# Reading a nanobody interface on an Spt4/RpoE2 zinc finger domain-containing protein

Let's start with the surface the binder covers. It lies mostly on strands of the target: a greasy patch centred on a phenylalanine, with acidic and basic side chains around it and a charged loop at one edge. The target is an Spt4/RpoE2 zinc finger domain-containing protein from Gammaproteobacteria, and the binder is a nanobody.

Target sequence: MSWSLRTESKPRARKAYECDACEWLINVGTDDLSDDELTLYEQAKNESFSIQPGQTYVKVEGIWDGEFTVFRARLEMHALCIKHNIYDC
Starting nanobody sequence: QVQLVESGGGLVQAGGSLRLSCAASGYTSDNYLLGWFRQAPGKEREGVAAMFLGSGEPLYADSVKGRFTISRDKGKNTVYLQMDSLKPEDTATYYCAAFDTDGPNSYDKQWGQGTQVTVSS

Structure prediction before any mutation:
Amino acid sequence: MSWSLRTESKPRARKAYECDACEWLINVGTDDLSDDELTLYEQAKNESFSIQPGQTYVKVEGIWDGEFTVFRARLEMHALCIKHNIYDC
Amino acid sequence: QVQLVESGGGLVQAGGSLRLSCAASGYTSDNYLLGWFRQAPGKEREGVAAMFLGSGEPLYADSVKGRFTISRDKGKNTVYLQMDSLKPEDTATYYCAAFDTDGPNSYDKQWGQGTQVTVSS
């Protein structure tokens, strides 16, 4: 499954949004994260694994697997998921 | 709530052209992605083209790039799909759809009833 049409931007959050990278990492698990990376995870957890109003975040929108889709993620959590191949699971 | 009505489908010979229209109403913001999908019998629905209302930037599937053009009128009530150089593999029911990109991560979409495009060889 993949994006067939997409655009990516880094807007400032207008309100709280669920962080999709956080959901991915929670489902895969944190066993491979370093102590510094676990600190970032705990900071996100303290904010309910959400993107907070005023934060700059990753937004991908378009068509994924035949449906309109939006993906939103905290910058640091998205970076962790890429580094550890979390989205490949 | 957004309401969508497609028109402009029909039968055309390969190499021909059609222009689909989608009359859209009920927008409360410019955070919508408008797009065209198609589905042939026995096949999965696929995205064809989309346009973000806020930026106006179009997106196209590779299979139609260079042949199809998505646009809208100045009044923002009608979205068009100009289909040129049509091929038999473009035969499908075409749906206009709208998606609120500022809403939840759920896949709630608004769909039209569809318009048939048939391309004969």

Structures and outcomes alike were computed, not measured, so whether any of these designs really binds is unknown. Residues are numbered straight along each chain, not by an antibody scheme.

In the starting model, the binder's L33, F37, A97 and F99 sat against the target's F68. L59 covered the target's L5 and R6. In CDR3, T101 met K59, E61 and R72, D102 reached Y17, and K109 paired with E67. Each round changed one or two binder residues in the best design so far, which I'll call the reference.

## L59Q/K109P

The first round touched two binder positions. L59, in CDR2, lay on the target's L5 and R6. K109, in CDR3, formed a salt bridge with E67, and its side chain hydrogen-bonded to the backbone of F68. The pair gave a predicted loss, so the reference stayed put. The model did not settle the new contacts. Polar glutamine may suit the greasy side of L5 less well than leucine did, but this round couldn't separate the two changes.

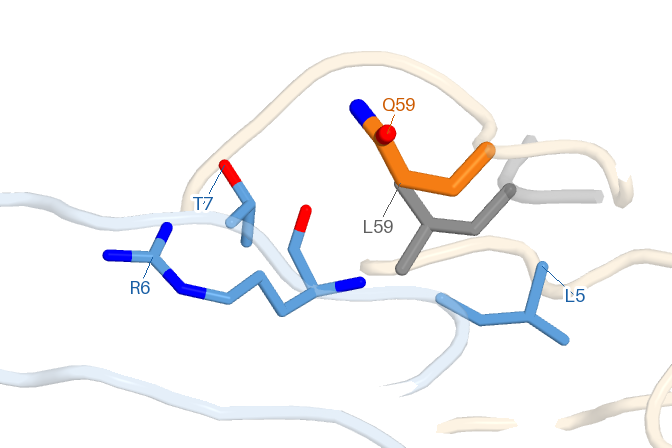
L59Q beside the target's L5, R6 and T7, with the old side chain gray, the new one orange and the target's residues blue. These views use one predicted model apiece and draw its polar contacts as dashes; the text follows the consensus of the predictions, so the two can differ.

## N105Y/Y107P

Next came two CDR3 positions with only light contacts: N105 near the target's V70 and R72, and Y107 near E67. Together, the changes were predicted to diminish binding, and the reference was kept. No reliable new contacts emerged, and the slight old ones don't explain the result.

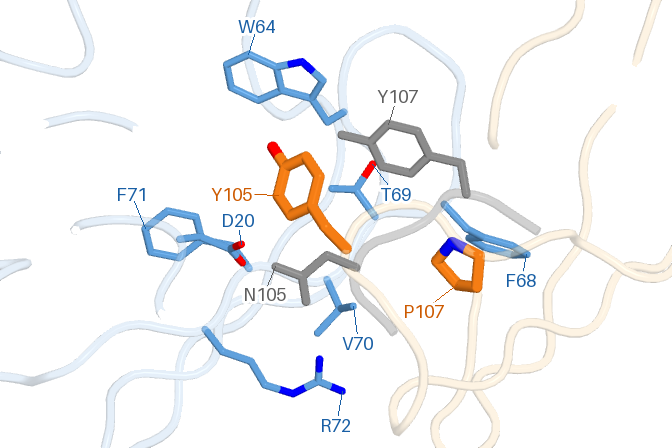
N105Y and Y107P, with the target's D20, W64, F68, T69, V70, F71 and R72.

## T101K/Y107M

T101 was a busy CDR3 residue. Its backbone hydrogen-bonded to the target's K59 and R72, while its side chain hydrogen-bonded to E61 and lay against it. Y107 again made only light contact with E67. This round brought a large predicted loss, and the reference stood. The new contacts were unresolved. Lysine would have added positive charge close to K59 and R72, a likely source of repulsion, though Y107M may have contributed.

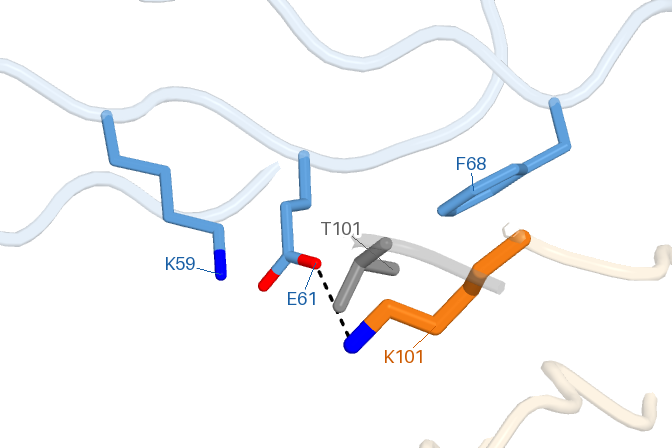
T101K beside the target's K59, E61 and F68.

## G35L

G35, in CDR1, grazed the target's F68. Changing it to leucine, on its own, was predicted to diminish binding, so the reference didn't move. The contacts of L35 were left uncertain. Glycine has no side chain, so the likely problem was crowding from the added bulk.

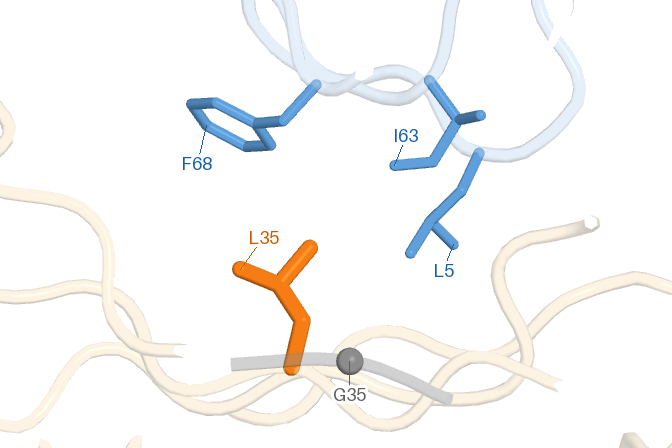
G35L beside the target's L5, I63 and F68.

## L33V/L59T

Here two leucines were trimmed. L33, in CDR1, rested on the target's G62 and F68, and L59 on L5 and R6. The result was a predicted loss, and the reference carried on. The new contacts couldn't be placed with confidence, but both replacements offer less greasy surface, which may be the reason.

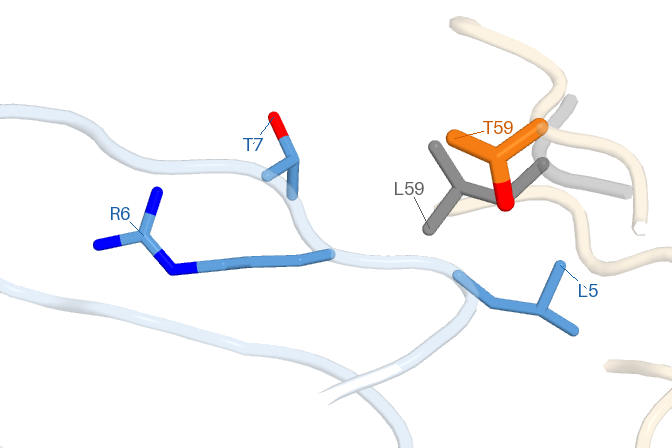
L59T beside the target's L5, R6 and T7.

## L34N/D102P

L34, in CDR1, only brushed the target's F68. D102, in CDR3, hydrogen-bonded to Y17. Changing both produced a large predicted loss, and the reference was retained. Neither new residue had a trustworthy placement. Proline cannot replace aspartate's charged, hydrogen-bonding side chain, which may have mattered, but L34N was changed at the same time.

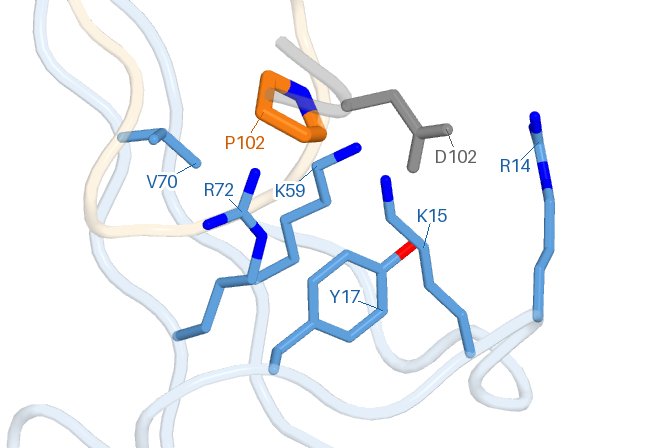
D102P, the variant laid onto the earlier design's pose, with the target's R14, K15, Y17, K59, V70 and R72.

## L34M

The same CDR1 position came up alone, this time as methionine, another greasy side chain. It gave a predicted gain, and L34M became part of the reference. M34 still made only light contact with F68. Elsewhere, the binder's W111 now lay against E67, while L33 let go of G62. These small shifts don't really explain the gain.

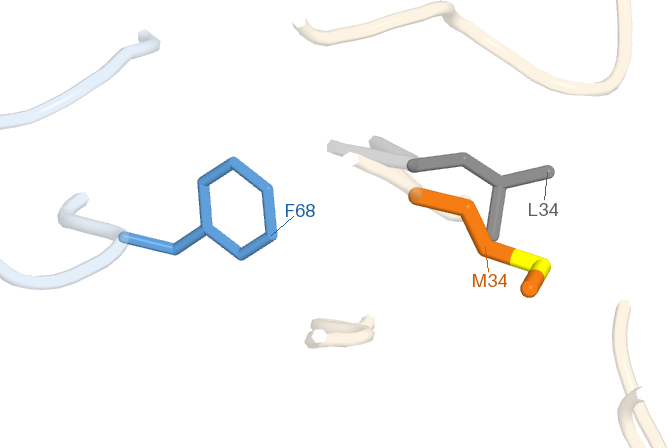
L34M beside the target's F68.

## L59D/N105R

In the new reference, L59 only grazed the target's R6. N105 lay on V70, and its side chain hydrogen-bonded to V70's backbone. With both changed, predicted binding held level, and the reference was kept. D59 rested on L5, and R105 merely skimmed V70. L33 and F52 both gained contact with G62, and F52 also reached R6, but T101's backbone lost its bond to K59 and K109 came off F68. Gains and losses may have cancelled out.

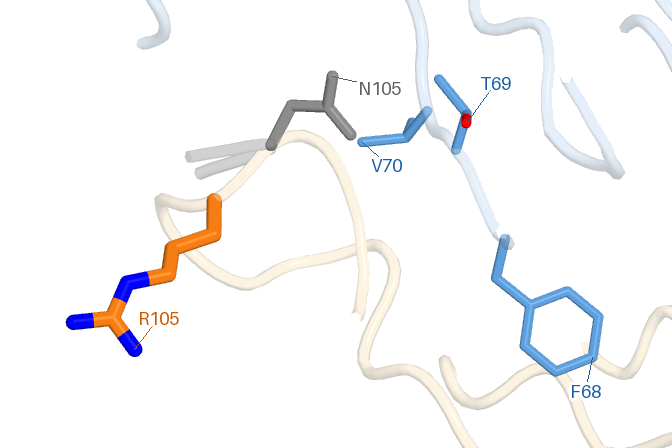
N105R beside the target's F68, T69 and V70.

## F52P/N105Y

F52, in CDR2, lay against the target's T7 and E61, and N105 held V70 as before. This pair also left the prediction essentially unchanged, so the reference remained. P52 kept only faint contact with T7 and E61, and Y105 had no lasting partner. T101 lost its backbone bond to K59 and its contacts with E61. Against that, the binder's R45 formed a salt bridge with E67, which may have made up for part of the loss.

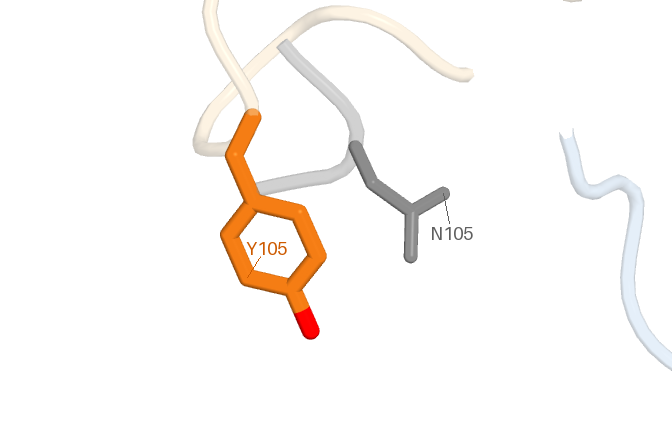
N105Y, the old binder laid onto the new pose, with no target residue close enough to be drawn.

## E57T/G103Q

E57, in CDR2, lightly touched the target's T7, and G103's backbone hydrogen-bonded to R72. The pair came out as a predicted loss, and the reference held. Q103 kept the backbone bond, while T57 found no steady contact. R45 and K109 both formed salt bridges with E67, but T101's backbone lost K59 and W111 left E67. With contacts moving both ways, the cause is unclear.

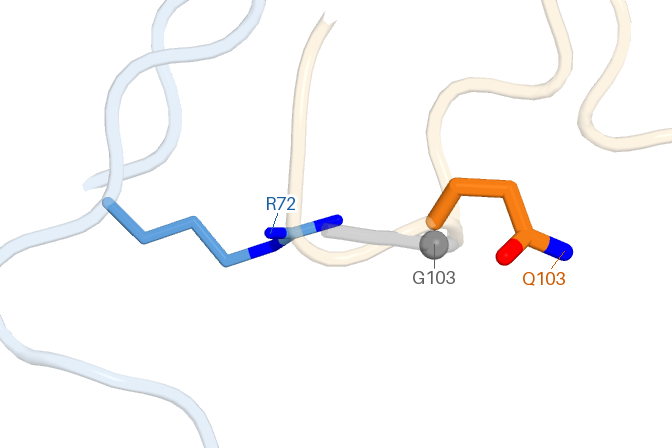
G103Q beside the target's R72.

## F52L/F99L

Two phenylalanines became leucines. F52 lay on the target's T7 and E61; F99, in CDR3, covered F68, T69 and V70. Together they were predicted to boost binding, and both entered the reference. L52 kept its partners, and L99 gave up only V70. L33 regained G62, L59 regained R6, and E57 hydrogen-bonded to T7. The smaller leucines stayed greasy and may have let their neighbours sit closer.

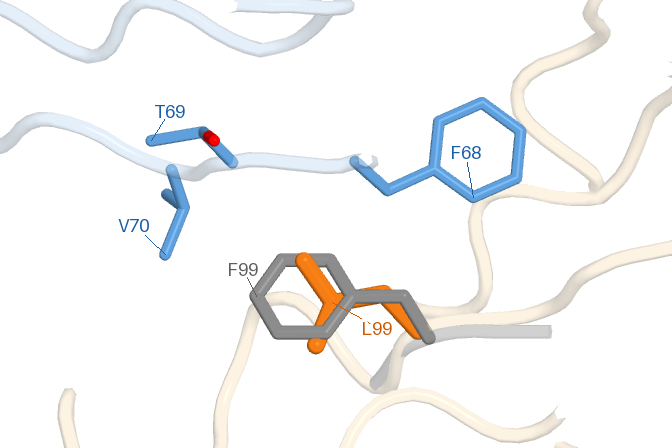
F99L beside the target's F68, T69 and V70.

## N105H/S106G

By now N105 hydrogen-bonded to the target's D20 and R72, while its neighbour S106 touched nothing steadily. Changing both brought another predicted gain, and the pair was carried forward. H105 kept D20 but lost R72, and G106 still had no partner. K109's side chain regained its hydrogen bond to F68's backbone. Histidine can carry positive charge, which may suit acidic D20, though S106G could share the credit.

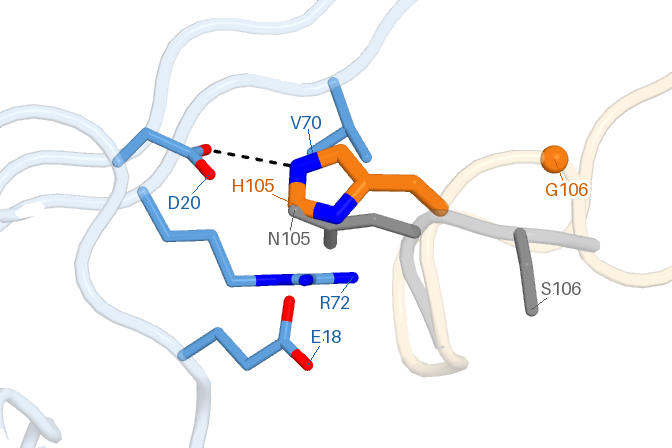
N105H and S106G, with the target's E18, D20, V70 and R72.

## L33I/L59Q

L33 now covered the target's E61, G62 and F68, and L59 covered L5, R6 and T7. This double change gave a predicted loss, leaving the reference as it was. I33 held on to F68 alone. Q59 stayed on L5 and gained a hydrogen bond to T7, but E57 lost its own bond to T7. One new polar contact probably didn't repay the greasy contact given up.

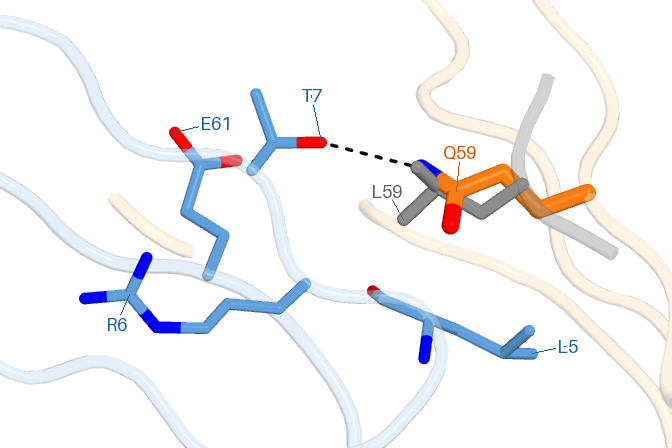
L59Q beside the target's L5, R6, T7 and E61.

## D102F

D102 had become a hub. It formed salt bridges with the target's R14 and K15, hydrogen-bonded to Y17 and lay against it, and its backbone bonded to K15. Phenylalanine here, with nothing else altered, caused a large predicted loss, and the reference survived. F102's contacts were not resolved, but it has no charge to offer two basic residues, and that probably cost it.

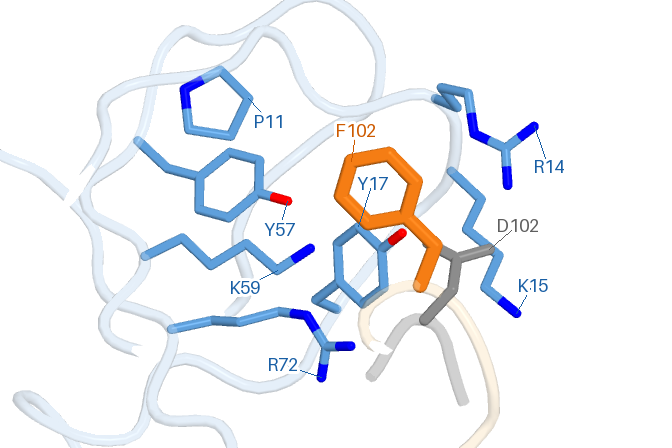
D102F beside the target's P11, R14, K15, Y17, Y57, K59 and R72.

## L59Q/K109P on the newer reference

The opening pair returned in a new setting. L59 covered the target's L5, R6 and T7. K109 held its salt bridge with E67 and its side-chain bond to F68's backbone. This time the predicted loss was large, and the reference stayed. Q59 hydrogen-bonded to T7 and to L5's backbone, and P109 rested on E67. Yet D102 lost its salt bridge with K15, H105 lost D20, and E57 lost T7. The damage reached well beyond the two changed sites.

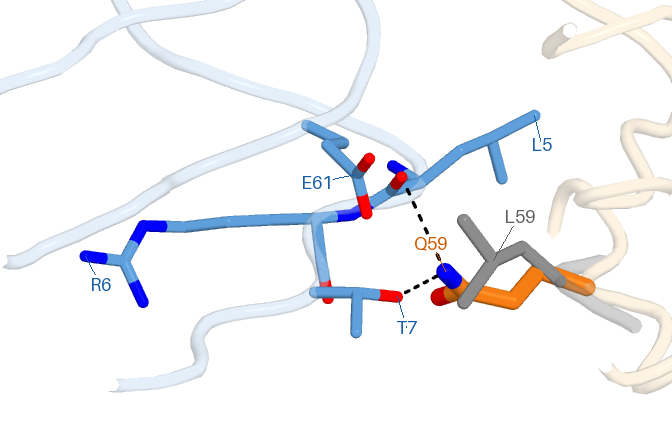
L59Q beside the target's L5, R6, T7 and E61.

## A50G/L52V

Two CDR2 residues were trimmed: A50, which lay on the target's F68, and L52, which lay on E61. The outcome was a predicted loss, and neither was adopted. G50 and V52 kept only weak versions of those contacts, L59 came off R6, and T101's backbone lost K59. Less side-chain surface is the likely reason.

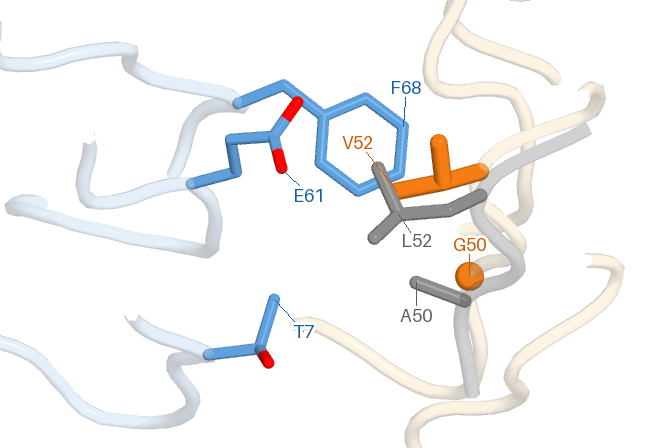
L52V and A50G, with the target's T7, E61 and F68.

## T101E/H105Q

T101 bonded to the target's K59 and R72 through its backbone and to K59 and E61 through its side chain. H105 hydrogen-bonded to D20. Changing both was predicted to diminish binding, so the reference remained. E101 did form salt bridges with K59 and R72, but it also put negative charge beside E61, and its backbone bonds were gone. Q105 found no steady partner. Repulsion from E61 may have offset the new attractions.

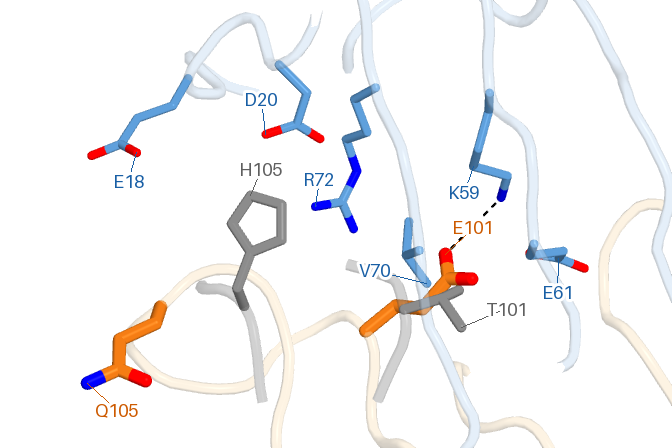
T101E and H105Q, with the target's E18, D20, K59, E61, V70 and R72.

## K109P

Here K109 was changed alone, giving up its salt bridge with the target's E67 and its side-chain bond to F68's backbone. Predicted binding barely moved, and the reference kept its lysine. P109 lay on F68, and H105 moved against E18; those contacts may have compensated. Since K109P alone cost so little, L59Q probably accounted for most of the large loss when the two were paired on this same reference.

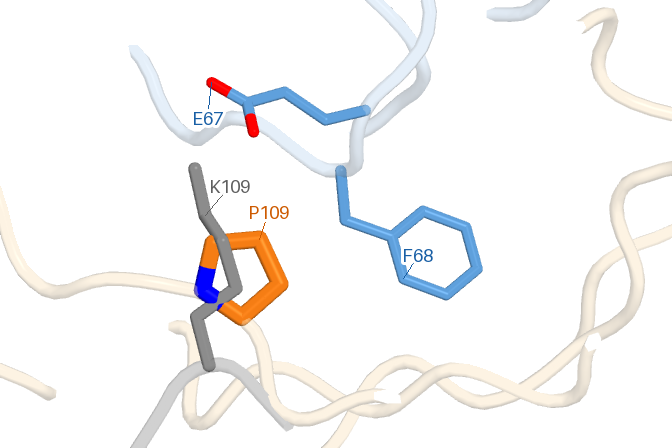
K109P beside the target's E67 and F68.

## The design left standing

The best design overall was the reference after N105H/S106G. It carried L34M, F52L, F99L, N105H and S106G, and was predicted to improve greatly on the start, with moderate confidence in its modelled interface.

Final nanobody sequence: QVQLVESGGGLVQAGGSLRLSCAASGYTSDNYLMGWFRQAPGKEREGVAAMLLGSGEPLYADSVKGRFTISRDKGKNTVYLQMDSLKPEDTATYYCAALDTDGPHGYDKQWGQGTQVTVSS

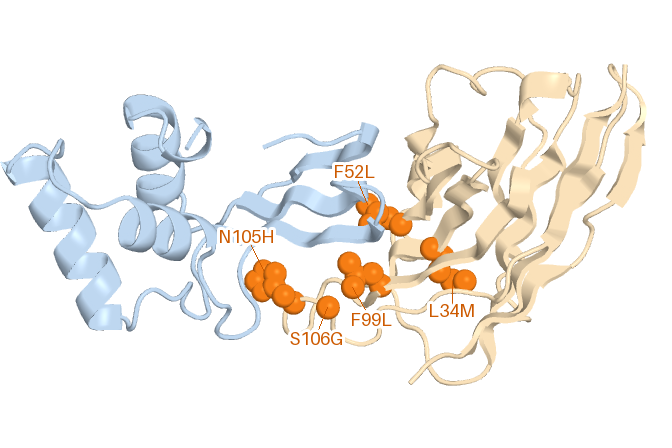
The whole final complex, with the target pale blue, the binder pale orange and the side chains that differ from the start as orange spheres.

## What this target wants from a binder

Around the target's F68, the predictions favor compact, greasy side chains: leucine at 33, 52 and 99, and alanine at 50. Methionine at 34 helped on its own. Trimming 33, 50 or 52 went with losses, though always in pairs, and bulk at G35 is best avoided.

At 59, leucine suits L5, R6 and T7. Glutamine lost every time it was tried, always with a partner. Aspartate broke even once, alongside N105R, when leucine's own contact was slight.

The clearest charge lesson is at 102. Keep aspartate there, facing R14, K15 and Y17; phenylalanine alone was costly. At 101, the predictions favor small, neutral threonine among K59, E61 and R72. Both lysine and glutamate came with losses, but never alone.

Histidine at 105 appears to suit D20, with glycine beside it at 106, though the two were never separated. Lysine at 109 looks optional, despite its salt bridge with E67. That is a useful caution: a contact that looks strong in a model isn't always one the prediction depends on.